Nanobody mutations against a Burkholderia DUF2591 domain-containing protein

The target is a DUF2591 domain-containing protein from Burkholderia: MHIERLKMLSNMLRTVNPNHFDLGDWVDSPWSTREALAIPSSGLPQRIVECGTTACAVGWACTTPEFQAQGLSYKWDEVCYSSALSPTFDGKESWEAVCAFFEIDRPTADYLFSHHEYEVGRATPPSDVVERIEAVIRGEGTHG

The starting nanobody, numbered sequentially along its chain: EVQLVESGGGLVQAGGSLRLSCVASGITLENNYLAWYRQPPGNERDWVATIYRDTTYYADSVKGRFTVSRDNAKNTLYLQMNSLEPEDTATYYCWDFTNPIWGQGTLVTVSS

In silico complex, binder last:
């Protein structure tokens, strides 16, 4: 378990605007793949806010440069008439990237970051994710 | 109206120092996740440093040379840059994660 990376995420999430937070998608993309690829990496956070869309906890992390400096990144995939973002790390994608970056097993990653593991699902606020991250760091919430 | 205004850039010789300031209006910086970025000419913006309350993070290229700080009374974010190198030449921007908007930036040119 990479405690410092989880603490960084907890600190970042304390400042995320809940109106732009949704556990349902890495980023809820309103863009075609061509439009998405034209967004500079440094411009994506501002574009999410300007377009009135959302990202989940890891979605915000992979667009944030202190995580990118440690090798967390993202890629765009084409999904029907739109684009989909997936986190990347060390040649891994999606949930494998999440597990590798935070050095956690899949049940722990699901417990922290999957809307299916929260009672209110997609409507989970950033503060609930922060609470679970800090509990896992203390060794209280590892029962996947 | 939310604004972030960077200042303190200029021309400096290698080995010199500068202090950059970012003054915020329309928001309070005290508990925000705040960062400095830089954009070298013709390149993408690179992350430099982040501050959240009493916790700081630095890019490897600036560790030990740059210090980020905040003055809550002045609603101002600072970047103290020491031992400047030509590779530090860039336009420097401050950024608030909660309100991810960019200022106009302040140009730093480091001559050899």
């Amino acid at each position: 378990m990479h405690i410092e990376r989880l603490k960084m995420l907890s600190n970042m999430l304390r400042t995320v605007n809940p109106n732009h937070f949704d556990l349902g998608d890495w980023v809820d993309s309103p863009w075609s793949t061509r439009e998405a690829l034209a967004i500079p990496s440094s411009g994506l956070p501002q574009r999410i806010v300007e377009c009135g869309t959302t990202a989940c906890a890891v979605g915000w992390a992979c667009t944030t440069p202190e995580f990118q400096a440690q090798g967390l990144s993202y890629k765009w995939d084409e999904v029907c008439y739109s684009s989909a973002l997936s986190p990347t790390f060390d040649g891994k994608e999606s949930w494998e990237a999440v597990c590798a970056f935070f050095e956690i097993d899949r049940p722990t990653a699901d417990y922290l970051f999957s809307h299916h593991e929260y009672e209110v699902g997609r409507a989970t606020p950033p503060s609930d994710v922060v609470e679970r991250i800090e509990a896992v760091i203390r060794g209280e919430g590892t029962h996947g | 109206e939310v604004q972030l205004v960077e200042s303190g850039g200029g021309l400096v010789q290698a080995g010199g120092s500068l202090r950059l300031s970012c003054v915020a209006s329309g928001i309070t910086l005290e508990n925000n996740y705040l960062a400095w970025y830089r954009q070298p000419p013709g390149n993408e913006r690179d992350w430099v440093a982040t501050i959240y309350r009493d916790t700081t993070y630095y890019a490897d290229s600036v560790k030990g040379r740059f210090t980020v700080s905040r003055d809550n009374a002045k609603n101002t974010l600072y970047l103290q840059m020491n031992s400047l190198e030509p590779e530090d030449t860039a336009t420097y921007y401050c950024w608030d994660f909660t309100n991810p908007i960019w200022g106009q930036g302040t140009l730093v040119t480091v001559s050899s």

All structures here, and all verdicts on whether a mutation helps, hurts or leaves binding alone, come from computation rather than measurement.

The first step, Y to L at position 33 in CDR1, is expected to reduce affinity. The binder's Y33 lies against target N11, M12, T15 and E66 and hydrogen bonds to E66, while the leucine variant cannot be placed reliably. Leucine has neither a broad ring nor a donor for the glutamate, and either loss could matter.

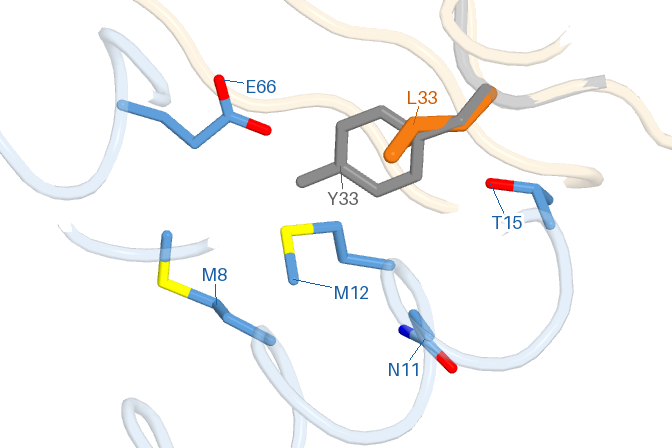
Y to L at position 33, laid onto the earlier pose, with the old side chain gray, the new one orange and target M8, N11, M12, T15 and E66 blue. Dashes in these pictures mark polar contacts in a single prediction; some don't hold up in repeat predictions, and the text doesn't count them.

Y to M at position 57 in CDR2 is also disfavored by the calculation. The tyrosine rests on target M8 and hydrogen bonds to target N11. Methionine offers no comparable polar group, and the model settles on no trustworthy pose. The starting design remains the running best.

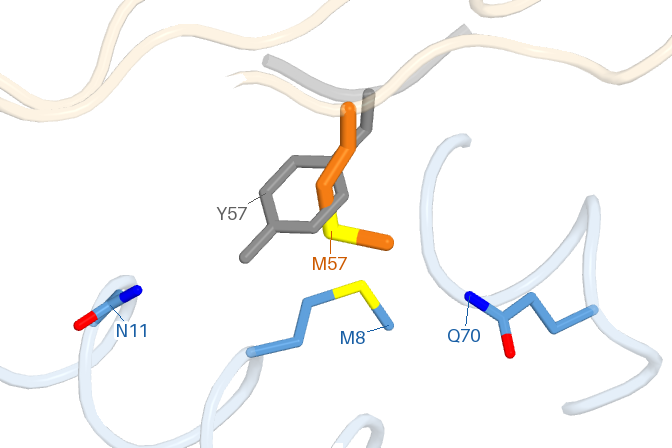
Y to M at position 57, with target M8, N11 and Q70.

With P to M at position 100 in CDR3, the nanobody is predicted to bind much better. Proline touches target P45, Q46 and V49. Methionine keeps P45 and V49, reaches W60 and makes a backbone hydrogen bond to Q46, while the binder's T98 gains packing against target T15. A long, flexible side chain probably fills this hydrophobic patch more completely, and replacing proline also frees a backbone NH. This becomes the running best.

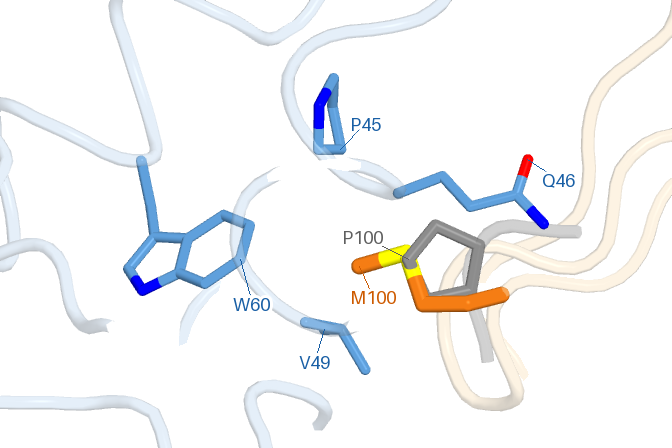
P to M at position 100, with target P45, Q46, V49 and W60.

On this new background, Y to M at position 57 is inferior by the score. Here the tyrosine contacts target M8 and E66, and methionine holds on to M8 alone. The ring seems better suited to spanning both.

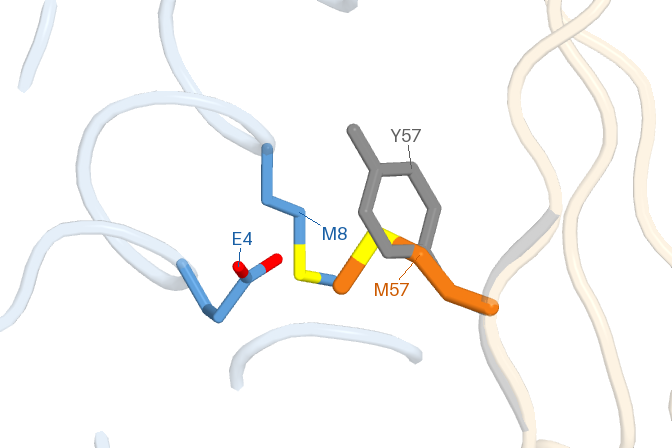
Y to M at position 57, with the old binder laid onto the new pose and target E4 and M8 shown.

Next, T to H at position 98 in CDR3 is expected to reduce affinity sharply. Threonine sits against target T15, whereas histidine leaves the binding mode uncertain. The larger ring may not fit where a compact side chain does.

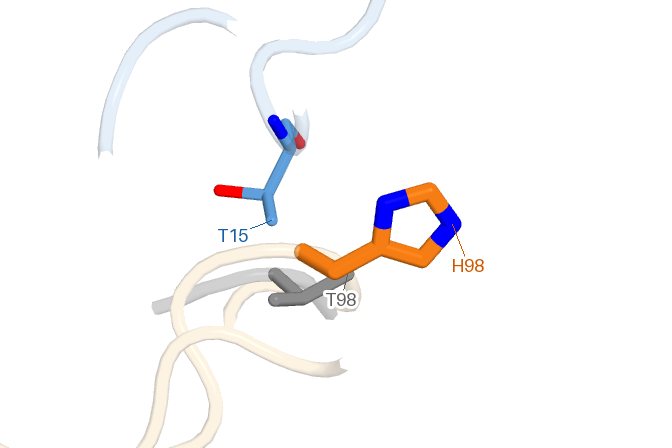
T to H at position 98, with target T15.

The calculation strongly disfavors T to D at position 50 in CDR2. The binder's T50 both touches target E66 and hydrogen bonds to it, and no reliable complex emerges with aspartate. Replacing a hydroxyl donor with a negative charge beside a glutamate is likely to be repulsive.

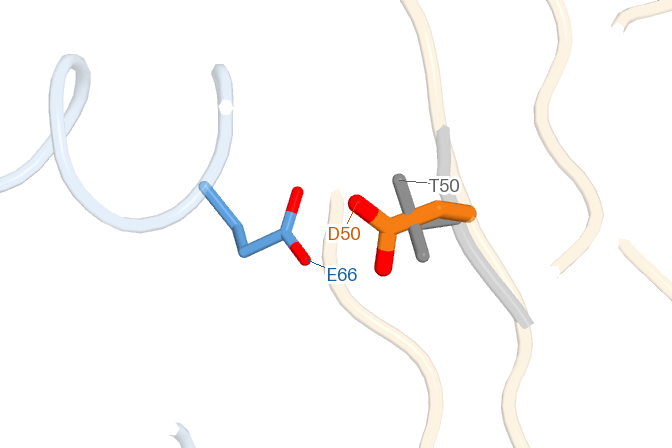
T to D at position 50, laid onto the earlier pose, with target E66.

F to N at position 97 in CDR3 is predicted to bind far worse. Phenylalanine nestles among target M12, V16, P45 and W60, a thoroughly nonpolar group. The asparagine variant has no dependable pose, plausibly because a small amide leaves that space underfilled and finds few polar partners.

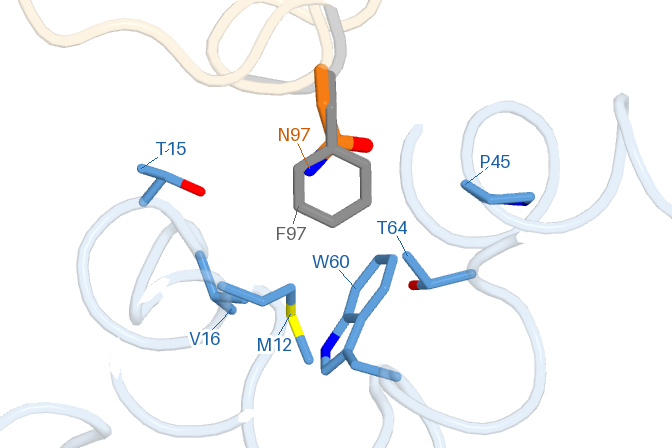
F to N at position 97, laid onto the earlier pose, with target M12, T15, V16, P45, W60 and T64.

T to N at position 50 is markedly inferior by the score. Asparagine is neutral and could in principle replace threonine's hydrogen bond to target E66, yet the model cannot place this variant with confidence. That suggests charge is not the whole story here, and that the donor's size and geometry count too.

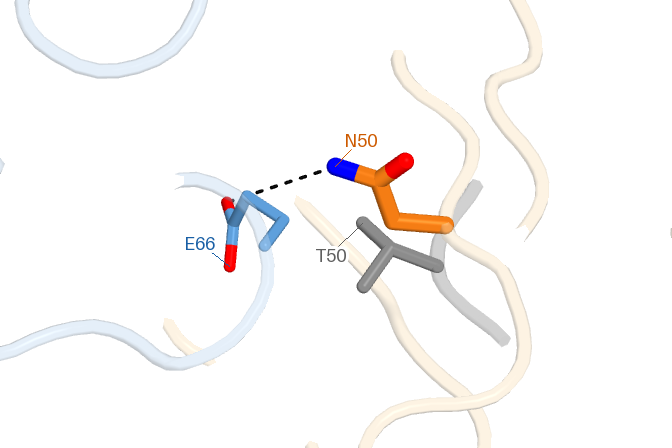
T to N at position 50, with target E66.

T to R at position 50 is expected to reduce affinity. Instead of pairing with target E66, the arginine turns up in a different pose, touching target P107 and D110 and forming a salt bridge to D110, with the like charge of target R106 nearby. The original site may have no room for so long a side chain.

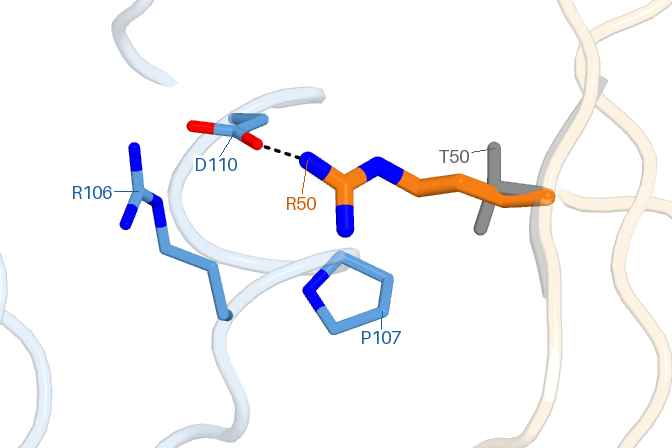
T to R at position 50, with the old binder laid onto the new pose and target R106, P107 and D110 shown.

M to S at position 100 is heavily disfavored by the calculation. Methionine covers target P45, V49 and W60, and with serine the docking becomes uncertain. Serine could still offer the backbone hydrogen bond to Q46, so methionine's advantage probably owes much to its nonpolar reach. M100 stays.

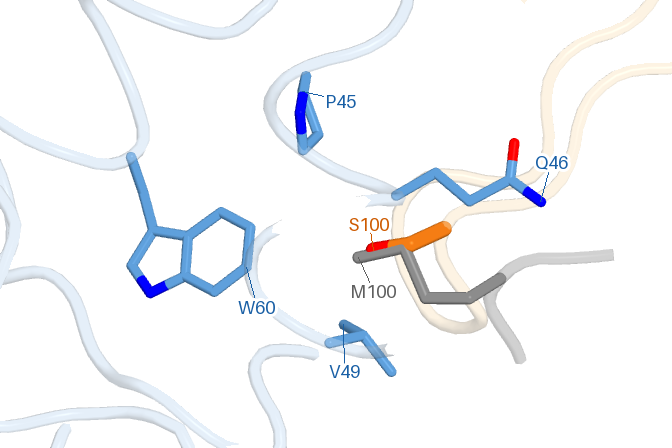
M to S at position 100, with target P45, Q46, V49 and W60.

T to I at position 55 in CDR2 is superior by the score. Both side chains only graze target N11, and elsewhere the binder's W47 loses its contact with target A69. These contacts do not explain the gain. The mutation joins M100 in the running best.

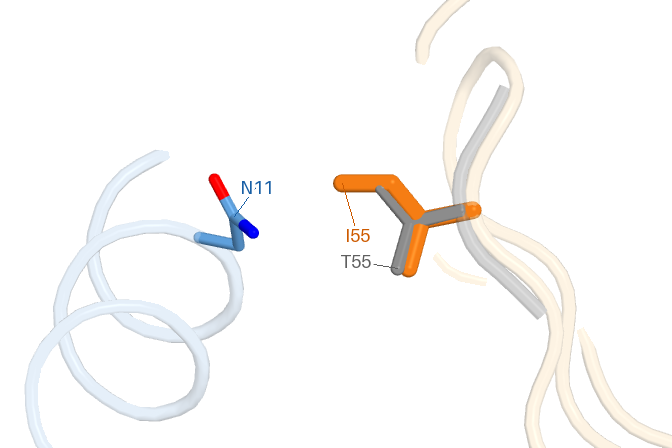
T to I at position 55, with target N11.

With I55 in place, Y to M at position 57 is predicted to bind much worse. This time methionine touches both target M8 and E66, as tyrosine does, but the hydrogen bond from the binder's T50 to E66 disappears. The ring may help hold that neighborhood in shape, so keeping the same contact partners need not make a residue equivalent.

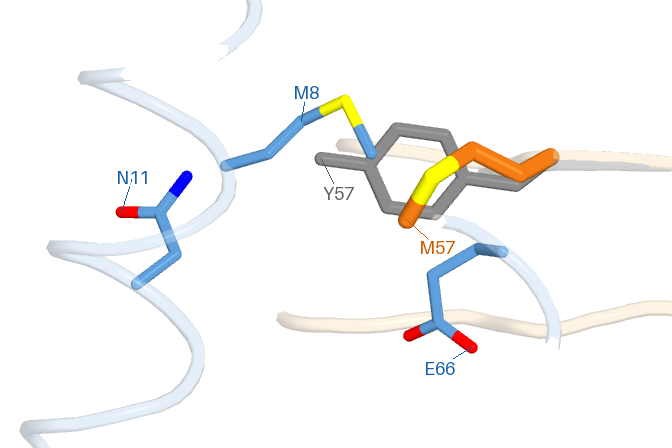
Y to M at position 57, with target M8, N11 and E66.

Y to W at position 33 is expected to enhance affinity. In the running best, tyrosine contacts target M12, T15 and E66 and hydrogen bonds to E66. Tryptophan preserves all of this and adds N11. The binder's W47 also regains target A69, and its F97 picks up target T64. The indole appears to provide a wider surface while still donating to the glutamate, both things leucine lacks. W33 is carried forward with I55 and M100.

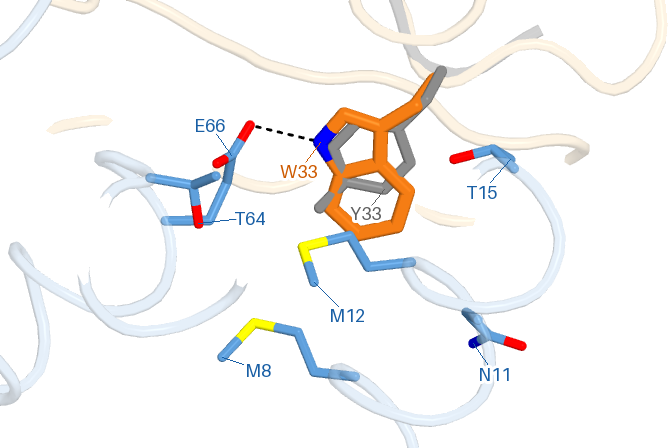
Y to W at position 33, with target M8, N11, M12, T15, T64 and E66.

The calculation strongly disfavors Y to S at position 57. Tyrosine's contacts with target M8 and E66 give way to an unresolved pose. Serine keeps a hydroxyl, but presumably is too short to cover the surface that the ring does.

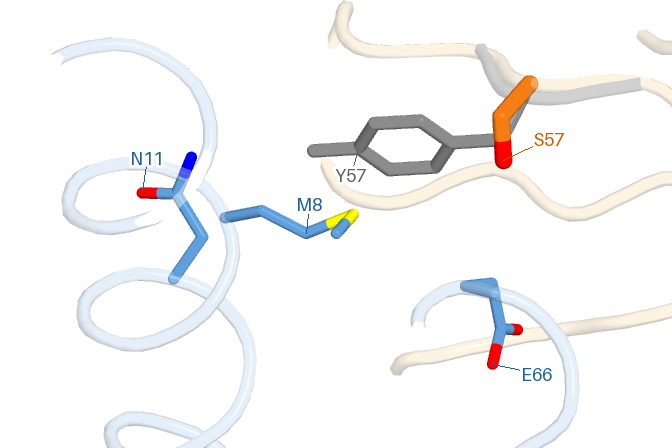
Y to S at position 57, laid onto the earlier pose, with target M8, N11 and E66.

Y to D at position 57 is likewise far inferior by the score, with no credible pose. It removes the ring that meets target M8 and would put a negative charge near target E66. Since neutral replacements also fare poorly, the missing ring is the likelier common cause.

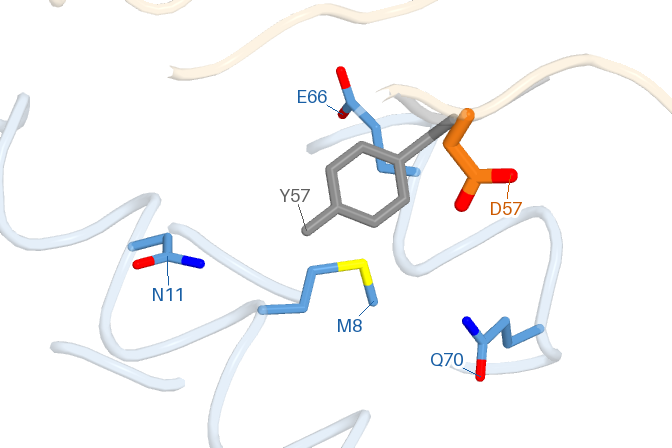
Y to D at position 57, laid onto the earlier pose, with target M8, N11, E66 and Q70.

For T to V at position 50, the prediction is much worse binding. Valine has nearly threonine's shape and still touches target E66, but cannot hydrogen bond to it. The surroundings shift as well: the binder's W33 and Y57 lose their packing on E66, W33 gains target M8, and the binder's Y37 trades target S42 for P65 and a hydrogen bond to E66. That new bond evidently does not compensate. Because the mutation simply swaps a hydroxyl for a methyl, it is good evidence that the hydroxyl matters.

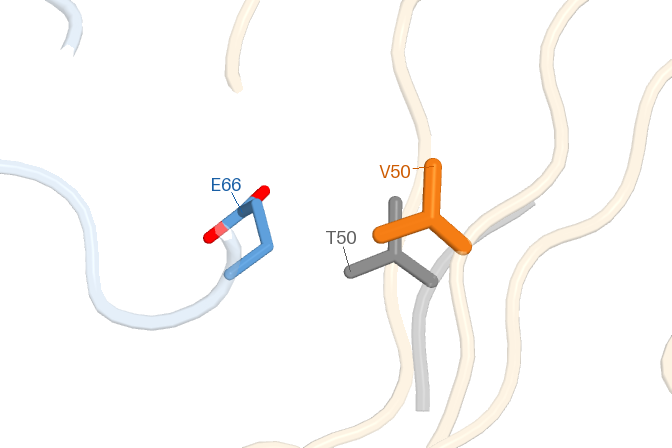
T to V at position 50, with target E66.

T to H at position 50 is expected to reduce affinity greatly. Threonine's hold on target E66 is replaced by no well-defined complex. Histidine can donate a hydrogen bond, but as with asparagine and arginine, its size and geometry seem wrong for this spot.

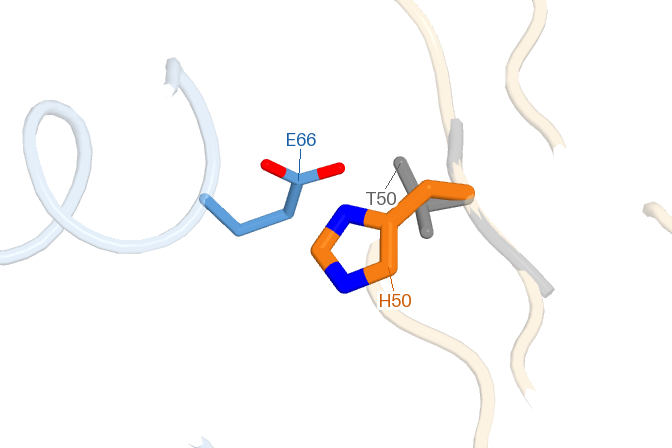
T to H at position 50, laid onto the earlier pose, with target E66.

The best design overall carries Y to W at position 33, T to I at position 55 and P to M at position 100. It is predicted to bind far better than the start, with a confidently modelled interface. Its sequence is: EVQLVESGGGLVQAGGSLRLSCVASGITLENNWLAWYRQPPGNERDWVATIYRDITYYADSVKGRFTVSRDNAKNTLYLQMNSLEPEDTATYYCWDFTNMIWGQGTLVTVSS

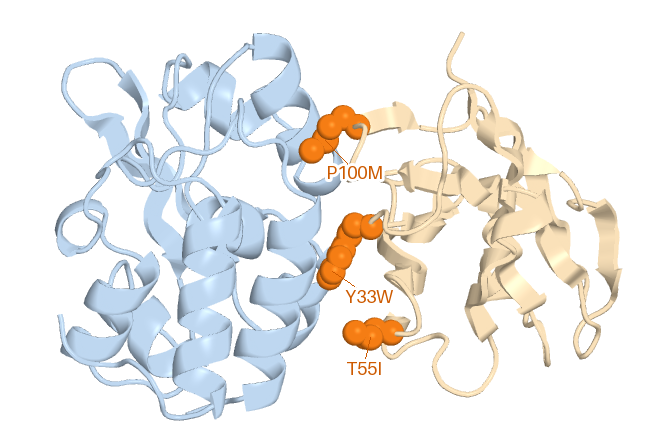
The whole final complex, with the target pale blue, the binder pale orange and the side chains that differ from the start as orange spheres.

The predictions favor a binder that covers the target's hydrophobic patch with substantial nonpolar side chains. Binder F97 sits among target M12, V16, P45, W60 and T64, while binder M100 spans P45, Q46, V49 and W60. Small polar residues are best avoided at both positions. Beside them, compact T98 suits target T15 better than histidine does, and target Q46 forms hydrogen bonds with the M100 backbone and framework W102.

Around target E66, the calculations prefer well-placed neutral donors and aromatic rings. Position 33 does best with tryptophan, which bonds to E66 and covers target N11, M12 and T15. Position 50 wants threonine's small hydroxyl-bearing side chain over the acidic, larger or purely nonpolar alternatives tried. Position 57 favors tyrosine across target M8 and E66 over methionine, serine or aspartate. Binder W47 and Y52 extend the aromatic coverage but go unmutated, and I55 is preferred for reasons the contacts do not reveal.